# Fitting an antibody to a bacterial DUF1844 protein

This site on a bacterial DUF1844 domain-containing protein poses a problem of mixed chemistry. Its helices set nonpolar side chains beside charged ones, while a neighbouring loop offers valines, acids and exposed backbone. A binder must cover the greasy patches without stranding polar groups away from water.

Target: MLASAEEVGVSARPEISFNALVVSLATSAAVHLGDVVDSSSGKRQSPNIEAAGHMLDLLVVLADKTKGNLTPGEEVFLTRVLKELRMRYAEACNSGGSATP

Starting antibody Fv: VH: EVQLVESGAEVKKPGASVKVSCKASGYLFVLFPIHWVRQAPGQRLEWMGWISPIDDKTKYSQKFQDRVTITRDTSASTAYMELSSLRSEDTAIYYCARAGNPYGAYYYGGLGSFIDYWGQGTLVTVSS VL: QSALTQPASVSGSPGQSITISCTGTSSDVRNLNYLSWFQQHPGKAPKLMLYDVSKRLSGVSSRFSGSKSGNTASLTISGLQAEDEADYYCSSPLSDGKYVFGGGTKLTVL

Predicted starting complex, target first:
Amino acid sequence: MLASAEEVGVSARPEISFNALVVSLATSAAVHLGDVVDSSSGKRQSPNIEAAGHMLDLLVVLADKTKGNLTPGEEVFLTRVLKELRMRYAEACNSGGSATP
Amino acid sequence: EVQLVESGAEVKKPGASVKVSCKASGYLFVLFPIHWVRQAPGQRLEWMGWISPIDDKTKYSQKFQDRVTITRDTSASTAYMELSSLRSEDTAIYYCARAGNPYGAYYYGGLGSFIDYWGQGTLVTVSS
Amino acid sequence: QSALTQPASVSGSPGQSITISCTGTSSDVRNLNYLSWFQQHPGKAPKLMLYDVSKRLSGVSSRFSGSKSGNTASLTISGLQAEDEADYYCSSPLSDGKYVFGGGTKLTVL
């Protein structure tokens, strides 16, 4: 059960934005890459390269389908996320064994 | 492996400013908030503020709000903390630290979140 | 005054159990569900030991445990060892989106 916004002292929920959507999708990639500490075990998970690659592909589809319809700030943010995700994915592939995307 | 590497020690005079950098590697820097925390010699940890990665909004401790500026450069995977109008009481080790959860999954930043990785600390000495 | 209050010091002998308390002193930290504990040895950066009250970070000994009751969280170290001698800090997010550390507790192993 998630804590309510009033229990943690912020507004009911954050304003929904394109950047928040991008972060939601990219968060799944971060989990699969082991960048997030698993709250139940307290350790970073071993990378799931195939699942991380799938999340990267989903973000690429999002970029394609939104081409020409993003504000400059949204386009910059999505480009940064994709750039960092591609680099982290490649790093995880080299560390965790061979996986061809 | 997550690493946060801070810039080197600084010696400053009262009234000057200092800007400490924190270069991150080994994780998706663009998604994780960065906190700044200081510790004067022999004293407690003091939280200074944090920066949201998606819109660069900041929250600052009331104590530092008029003098601290936290920024970042995502293209360099680097966060910065600038403290102005320095006084001798600002002599401390300044740490950058990563939030353990990406912004947006637990939007509330420091709320419901924890700090999991720390830089090595940057000593700033303010003396006349 | 910090919104989280810790005793200034505690001590114990090797093999004993000790408990360090962390009490929320304002409405901003009324529920301590997100409380973390850090260990700091001299000259080192703090190290996260527990988060969300009782969840241990990987590599942290099961001798370290956490609990809460009301507005007081507790860190318990069983089987006290010399290397446990350090400063311990609790921390919590605040209701306004800011963050706070307790004043710290110096643990001495006698």
């Amino acid at each position: 059960m998630l804590a309510s916004a009033e229990e943690v002292g912020v507004s009911a929920r954050p304003e929904i934005s394109f950047n928040a959507l991008v972060v939601s999708l990219a968060t799944s990639a971060a989990v699969h890459l082991g960048d997030v500490v698993d709250s139940s075990s307290g350790k970073r998970q071993s990378p799931n390269i195939e699942a991380a690659g799938h999340m990267l592909d989903l973000l690429v589809v999002l970029a394609d389908k939104t081409k020409g319809n993003l504000t400059p700030g949204e386009e910059v943010f999505l480009t940064r996320v994709l750039k960092e995700l591609r680099m982290r994915y490649a790093e995880a592939c080299n560390s965790g064994g061979s996986a061809t995307p | 492996e997550v690493q946060l590497v801070e810039s080197g020690a600084e010696v400053k005079k009262p009234g000057a400013s200092v800007k400490v950098s924190c270069k991150a590697s080994g994780y998706l820097f663009v998604l994780f908030p960065i906190h700044w925390v200081r510790q004067a010699p022999g004293q407690r940890l003091e939280w200074m503020g944090w920066i949201s990665p998606i819109d660069d909004k900041t929250k600052y401790s009331q104590k530092f709000q008029d003098r601290v500026t936290i920024t970042r450069d995502t293209s360099a995977s680097t966060a910065y903390m600038e403290l102005s109008s320095l006084r001798s009481e600002d002599t401390a080790i300044y740490y950058c630290a990563r939030a353990g959860n990406p912004y947006g999954a637990y939007y509330y930043g420091g709320l419901g979140s924890f700090i999991d990785y720390w830089g090595q600390g940057t000593l700033v000495t303010v003396s006349s | 005054q910090s919104a989280l209050t810790q005793p200034a010091s505690v001590s114990g002998s090797p093999g004993q159990s000790i408990t360090i308390s962390c009490t929320g002193t304002s409405s901003d930290v009324r529920n301590l569900n997100y409380l973390s504990w850090f260990q700091q040895h001299p000259g080192k950066a703090p190290k996260l030991m527990l988060y969300d009250v009782s969840k241990r970070l990987s590599g942290v000994s099961s001798r370290f445990s956490g609990s809460k009751s009301g507005n007081t969280a507790s860190l318990t170290i069983s089987g006290l060892q010399a290397e446990d001698e350090a400063d311990y800090y609790c921390s919590s997010p605040l209701s306004d989106g800011k963050y706070v550390f307790g004043g710290g507790t110096k643990l001495t192993v006698l």

All structures and binding outcomes here are computed predictions, not measurements. H: and L: mark the antibody's heavy and light chains, and unprefixed residues belong to the target. Numbering runs sequentially along each chain. Each trial mutates the best design so far, called the reference.

## Trial 1: H:L28V/L:S58F

The H:L28V/L:S58F variant is predicted to associate with the target more readily than the starting design. In CDR-H1, the smaller H:Val28 gives up Ala30 and Glu84 but keeps Leu85, Arg88 and a backbone hydrogen bond to Asp35. In CDR-L2, L:Phe58 keeps serine's contacts with Gly42 and Lys43, perhaps covering more of the lysine's hydrocarbon stem. Neither mutation can be credited alone, and both enter the reference.

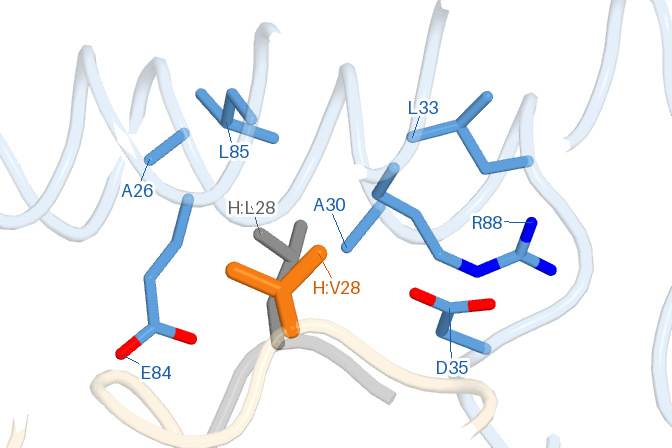
H:L28V near Asp35, Leu85 and Arg88, with the old side chain gray, the new one orange and target residues blue. Dashes in these pictures mark polar contacts in a single prediction; the text counts only contacts that most of the models share.

## Trial 2: H:Y103W

My read on H:Y103W: probably no real difference in predicted affinity. In CDR-H3, H:Tyr103 rests against Leu2, whereas tryptophan lies against Ala20, Val23 and Ser24. The larger ring seems to trade one patch for another, and the reference stands.

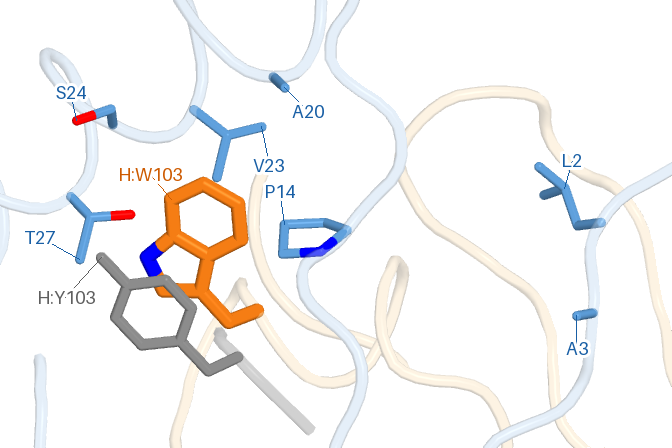
H:Y103W with Leu2, Ala20, Val23 and Ser24.

## Trial 3: L:Y51G/L:F58Y

L:Y51G/L:F58Y leaves the complex about as stable in the prediction. Glycine removes the framework tyrosine's packing and hydrogen bonds to the backbone of Ser39 and Gly42, while L:Tyr58 preserves phenylalanine's contacts. The pose shifts, and new interactions, including a hydrogen bond from H:Asn101 to Thr27, may compensate. Neither mutation is kept.

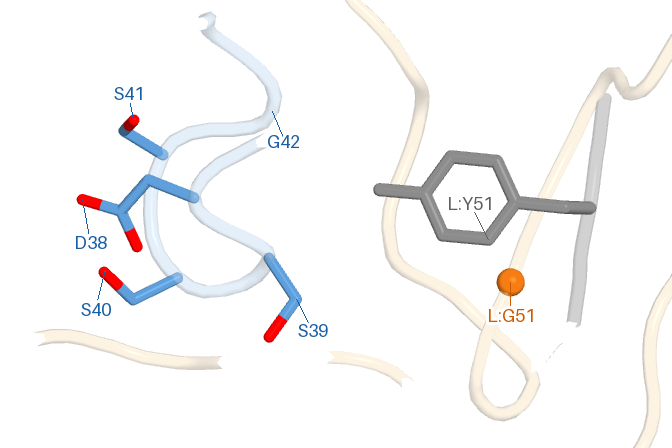
L:Y51G beside the target loop from Asp38 to Gly42.

## Trial 4: H:Y27R/H:F114A

The H:Y27R/H:F114A variant is expected to associate less readily than the reference. H:Tyr27 in CDR-H1 lies against Asp35, but arginine ends up beside the like-charged Arg44. In CDR-H3, alanine loses the contact of H:Phe114 with Val37, and the pose shifts. Repulsion and lost packing could both contribute, and the pair is dropped.

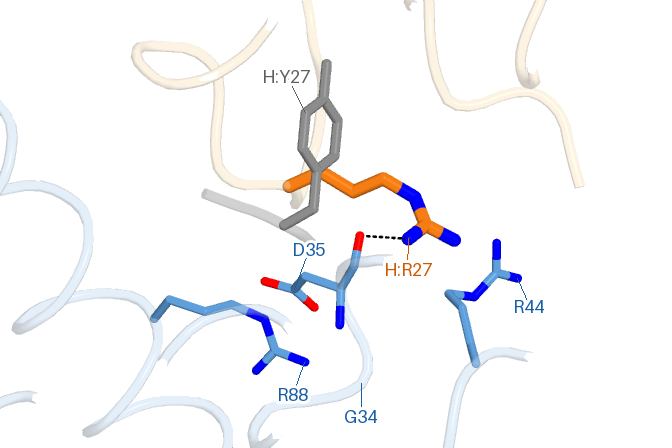
H:Y27R with Asp35, Arg44 and Arg88.

## Trial 5: H:Y27D/L:F58N

For H:Y27D/L:F58N, my read is a probable loss in predicted affinity. No reliable pose emerges, so the new contacts are unknown. Aspartate could repel Asp35, and asparagine offers Lys43 less nonpolar surface, but both explanations are conjecture. The reference stays.

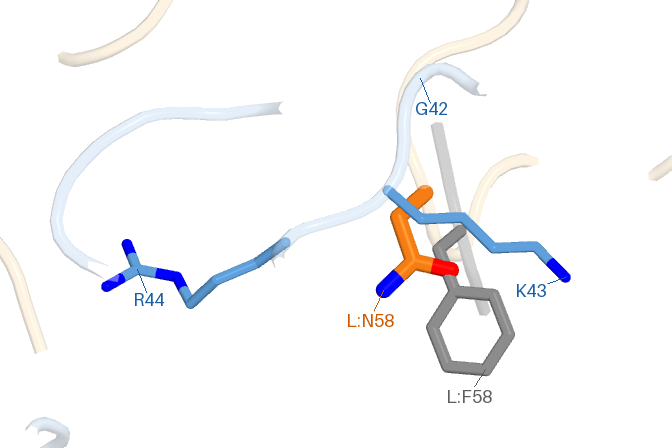
L:F58N beside Gly42, Lys43 and Arg44.

## Trial 6: H:V30Y/H:F114I/L:Y51H

H:V30Y/H:F114I/L:Y51H is predicted to destabilize the complex severely. In the reference, H:Val30 of CDR-H1 sits against Phe77, Val81 and Glu84, where tyrosine might be too bulky. The other mutations alter residues that contact Val37, Ser39 and Gly42. With no trustworthy pose, the cause remains open, and all three are discarded.

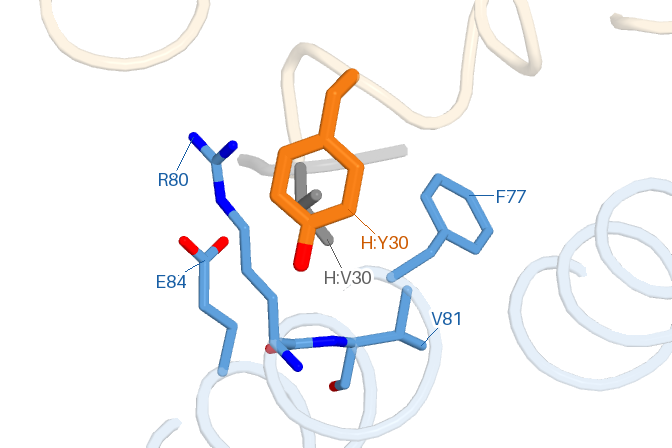
H:V30Y with Phe77, Arg80, Val81 and Glu84.

## Trial 7: H:F29W/L:L57P

The H:F29W/L:L57P variant associates less readily in the prediction and is set aside. H:Trp29 keeps the backbone hydrogen bond to Glu84. L:Leu57 only grazes Val37 and Gly42, and proline still brushes Gly42. These small changes do not explain the loss, though either mutation could strain its own loop.

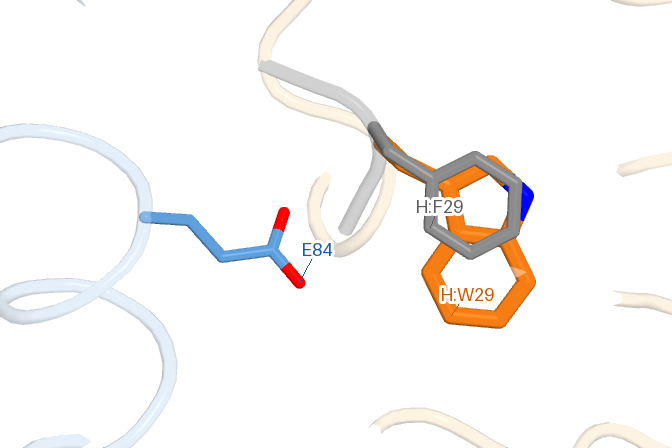
H:F29W near Glu84.

## Trial 8: H:Y27R

I read H:Y27R alone as a probable loss in predicted affinity. Arginine leaves Asp35 and merely skims Arg88, while H:Val28 and H:Phe32 also lose their hold on Asp35. This mutation is therefore unfavorable even without H:F114A, and the reference stands. A nearby acid does not guarantee a salt bridge, especially with target arginines close by.

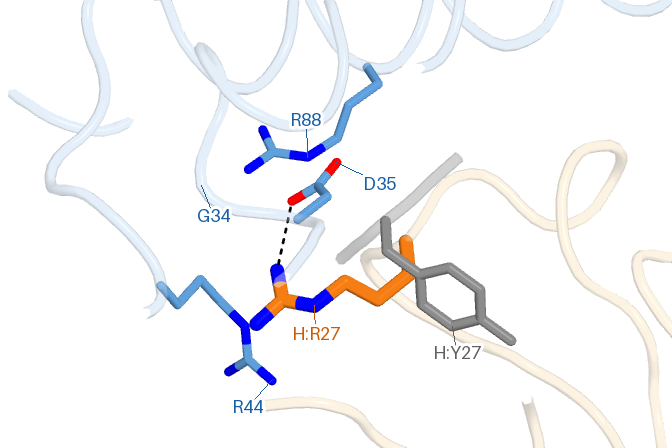
H:Y27R with Gly34, Asp35, Arg44 and Arg88.

## Trial 9: H:Y103F

H:Y103F leaves the modelled stability of the complex essentially unchanged. Phenylalanine loses the Leu2 contact and only just reaches Thr27. Together with the tryptophan result, this suggests that neither the hydroxyl nor the Leu2 contact matters much in this reference. Tyrosine stays.

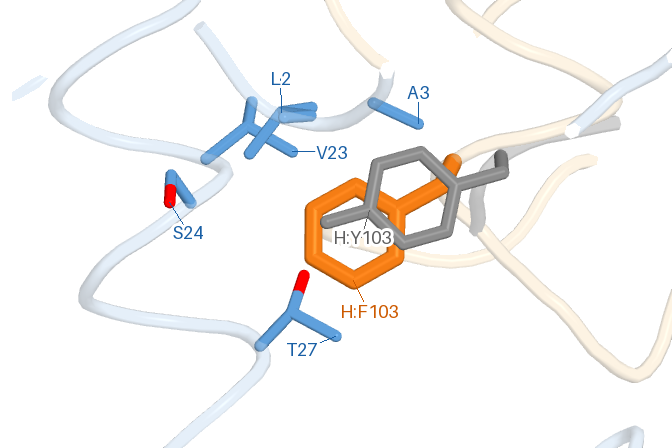
H:Y103F with Leu2, Val23, Ser24 and Thr27.

## Trial 10: H:D116K

The H:D116K variant is predicted to associate less readily than the reference. H:Asp116, at the base of CDR-H3, touches Val37, and the lysine variant has no dependable pose. An aspartate here often helps organize the loop, so reversing its charge may disturb the antibody itself. The mutation is dropped.

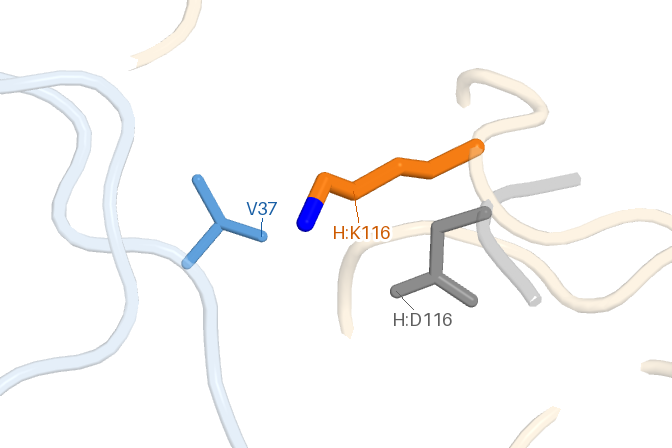
H:D116K beside Val37.

## Trial 11: H:Y27F

My read on H:Y27F: probably a gain in predicted affinity. The ring still lies against Asp35, and the neighbouring H:Val28 gains contact with Glu84. Shedding the hydroxyl may let the ring settle without the cost of pulling a polar group out of water. H:Phe27 joins the reference.

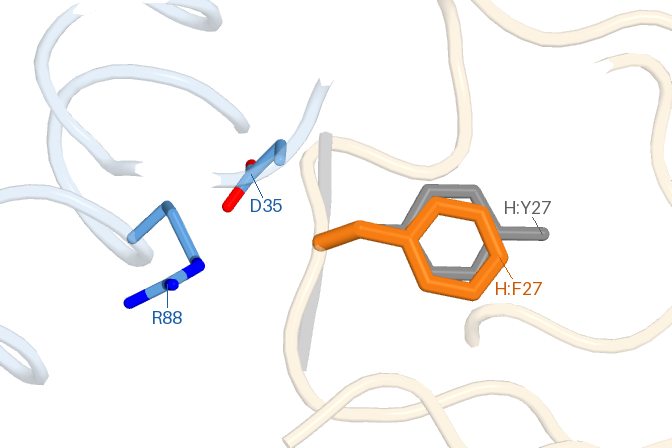
H:Y27F with Asp35 and Arg88.

## Trial 12: H:S52G/H:G100D/H:Y107M

H:S52G/H:G100D/H:Y107M is predicted to stabilize the complex greatly. In CDR-H3, H:Gly100 hardly reaches Val36 and Val37, whereas aspartate presses against both and hydrogen-bonds to the Val37 backbone. H:Met107 retains tyrosine's packing with Pro14 and Ala20 but loses its hydrogen bond to Ala20. Position H:52 in CDR-H2 makes no lasting contact either way.

Elsewhere, H:Ile54 and H:Thr74 gain hydrogen bonds to Arg80 and Glu84 respectively, while H:Phe29 and H:Val30 lose theirs to Glu84. H:Asp100 offers the most direct explanation, but its effect is not isolated. All three mutations enter the reference.

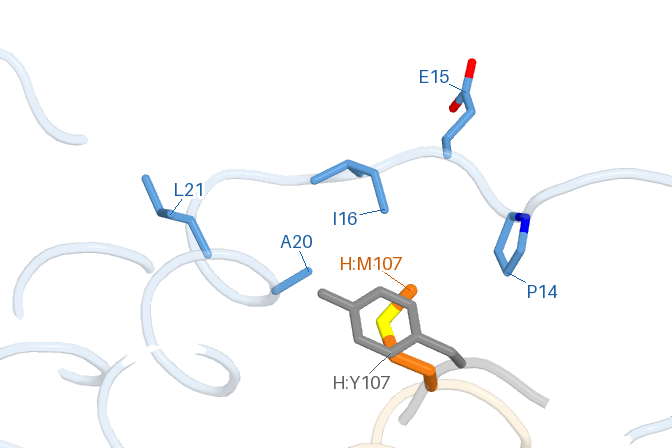
H:Y107M with Pro14, Glu15, Ile16, Ala20 and Leu21.

## Trial 13: H:V30I/H:Y103D

The H:V30I/H:Y103D variant is expected to associate far less readily and is not kept. Isoleucine adds Phe77 and Val81 to valine's contacts with Arg80 and Glu84. H:Tyr103, which now covers Leu2, Val23 and Ser24, gives way to an aspartate that only grazes Ser39. The pose shifts, and H:Ile54 loses Phe77 and its bond to Arg80. Replacing a ring with a charge plausibly hurts, though crowding by isoleucine could too.

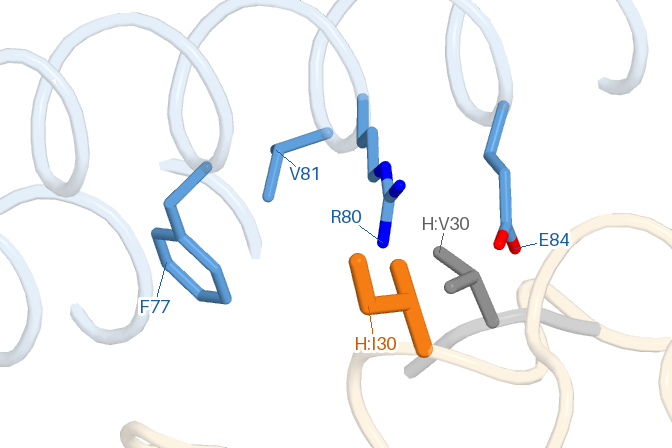
H:V30I with Phe77, Arg80, Val81 and Glu84.

## Trial 14: H:Y106D

For H:Y106D, my read is a probable large loss in predicted affinity. H:Tyr106 in CDR-H3 spans Asn19, Val23 and Phe77, while aspartate makes no stable contact. H:Gly26 and H:Ile54 also lose backbone hydrogen bonds to Arg88 and Arg80. A short, charged side chain seems unable to cover this largely nonpolar patch, so tyrosine stays.

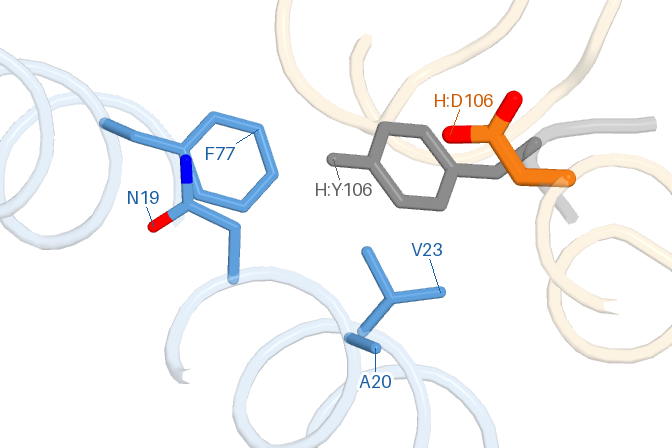
H:Y106D with Asn19, Ala20, Val23 and Phe77.

## Trial 15: H:F27Y/H:Y106P/L:R56W

H:F27Y/H:Y106P/L:R56W sharply destabilizes the modelled complex. H:Tyr27 keeps the Asp35 contact, and L:Trp56 in CDR-L2, like arginine, scarcely meets Ser41 and Gly42. H:Pro106 loses all of tyrosine's packing, and the pose shifts. The missing ring is the likeliest cause, given H:Y106D, although H:F27Y also reverses an earlier predicted gain. The reference stands.

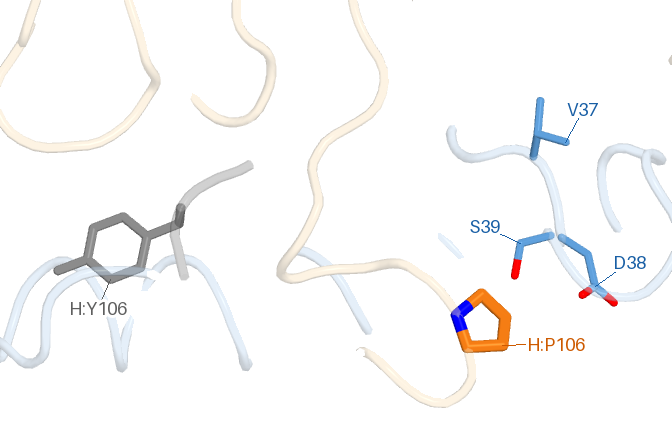
H:Y106P, with the old binder laid onto the new pose, and target residues Val37, Asp38 and Ser39.

## The resulting design

The best design comes from trial 12 and carries H:Y27F/H:L28V/H:S52G/H:G100D/H:Y107M/L:S58F. It is predicted to bind far better than the starting antibody, with a confidently modelled interface.

Final Fv: VH: EVQLVESGAEVKKPGASVKVSCKASGFVFVLFPIHWVRQAPGQRLEWMGWIGPIDDKTKYSQKFQDRVTITRDTSASTAYMELSSLRSEDTAIYYCARADNPYGAYMYGGLGSFIDYWGQGTLVTVSS VL: QSALTQPASVSGSPGQSITISCTGTSSDVRNLNYLSWFQQHPGKAPKLMLYDVSKRLFGVSSRFSGSKSGNTASLTISGLQAEDEADYYCSSPLSDGKYVFGGGTKLTVL

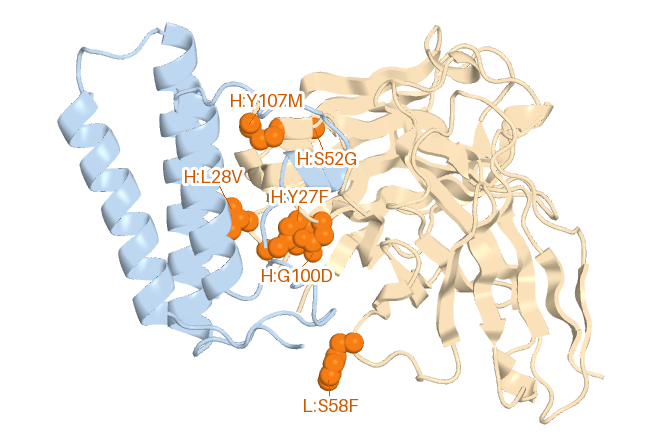
The whole final complex, with the target pale blue, the binder pale orange and side chains that differ from the start as orange spheres.

## What this target wants

The predictions favor aromatic rings at two heavy-chain positions, the clearest evidence coming from single mutations. H:106 wants a broad side chain such as tyrosine across Asn19, Val23 and Phe77. H:27 prefers phenylalanine to tyrosine against Asp35. H:103 is more permissive, accepting each of the three rings tried in an earlier reference.

Other preferences emerge only in combination. These are a compact valine at H:28 beside Leu85 and Arg88, aspartate at H:100 bonding to the Val37 backbone, methionine at H:107 over Pro14 and Ala20, glycine at H:52, and phenylalanine at L:58 against Lys43. H:Ile54 also covers Val23, Phe77 and Val81, though it is never varied.

The predictions disfavor arginine at H:27, aspartate at H:106 and lysine at H:116. Larger residues at H:30, aspartate at H:27 or H:103, and proline at H:106 appear only alongside other mutations in variants predicted to be weaker, so they call for caution. Overall, the modelled site favors nonpolar cover on its helices and polar groups placed where they can reach the loop's exposed backbone.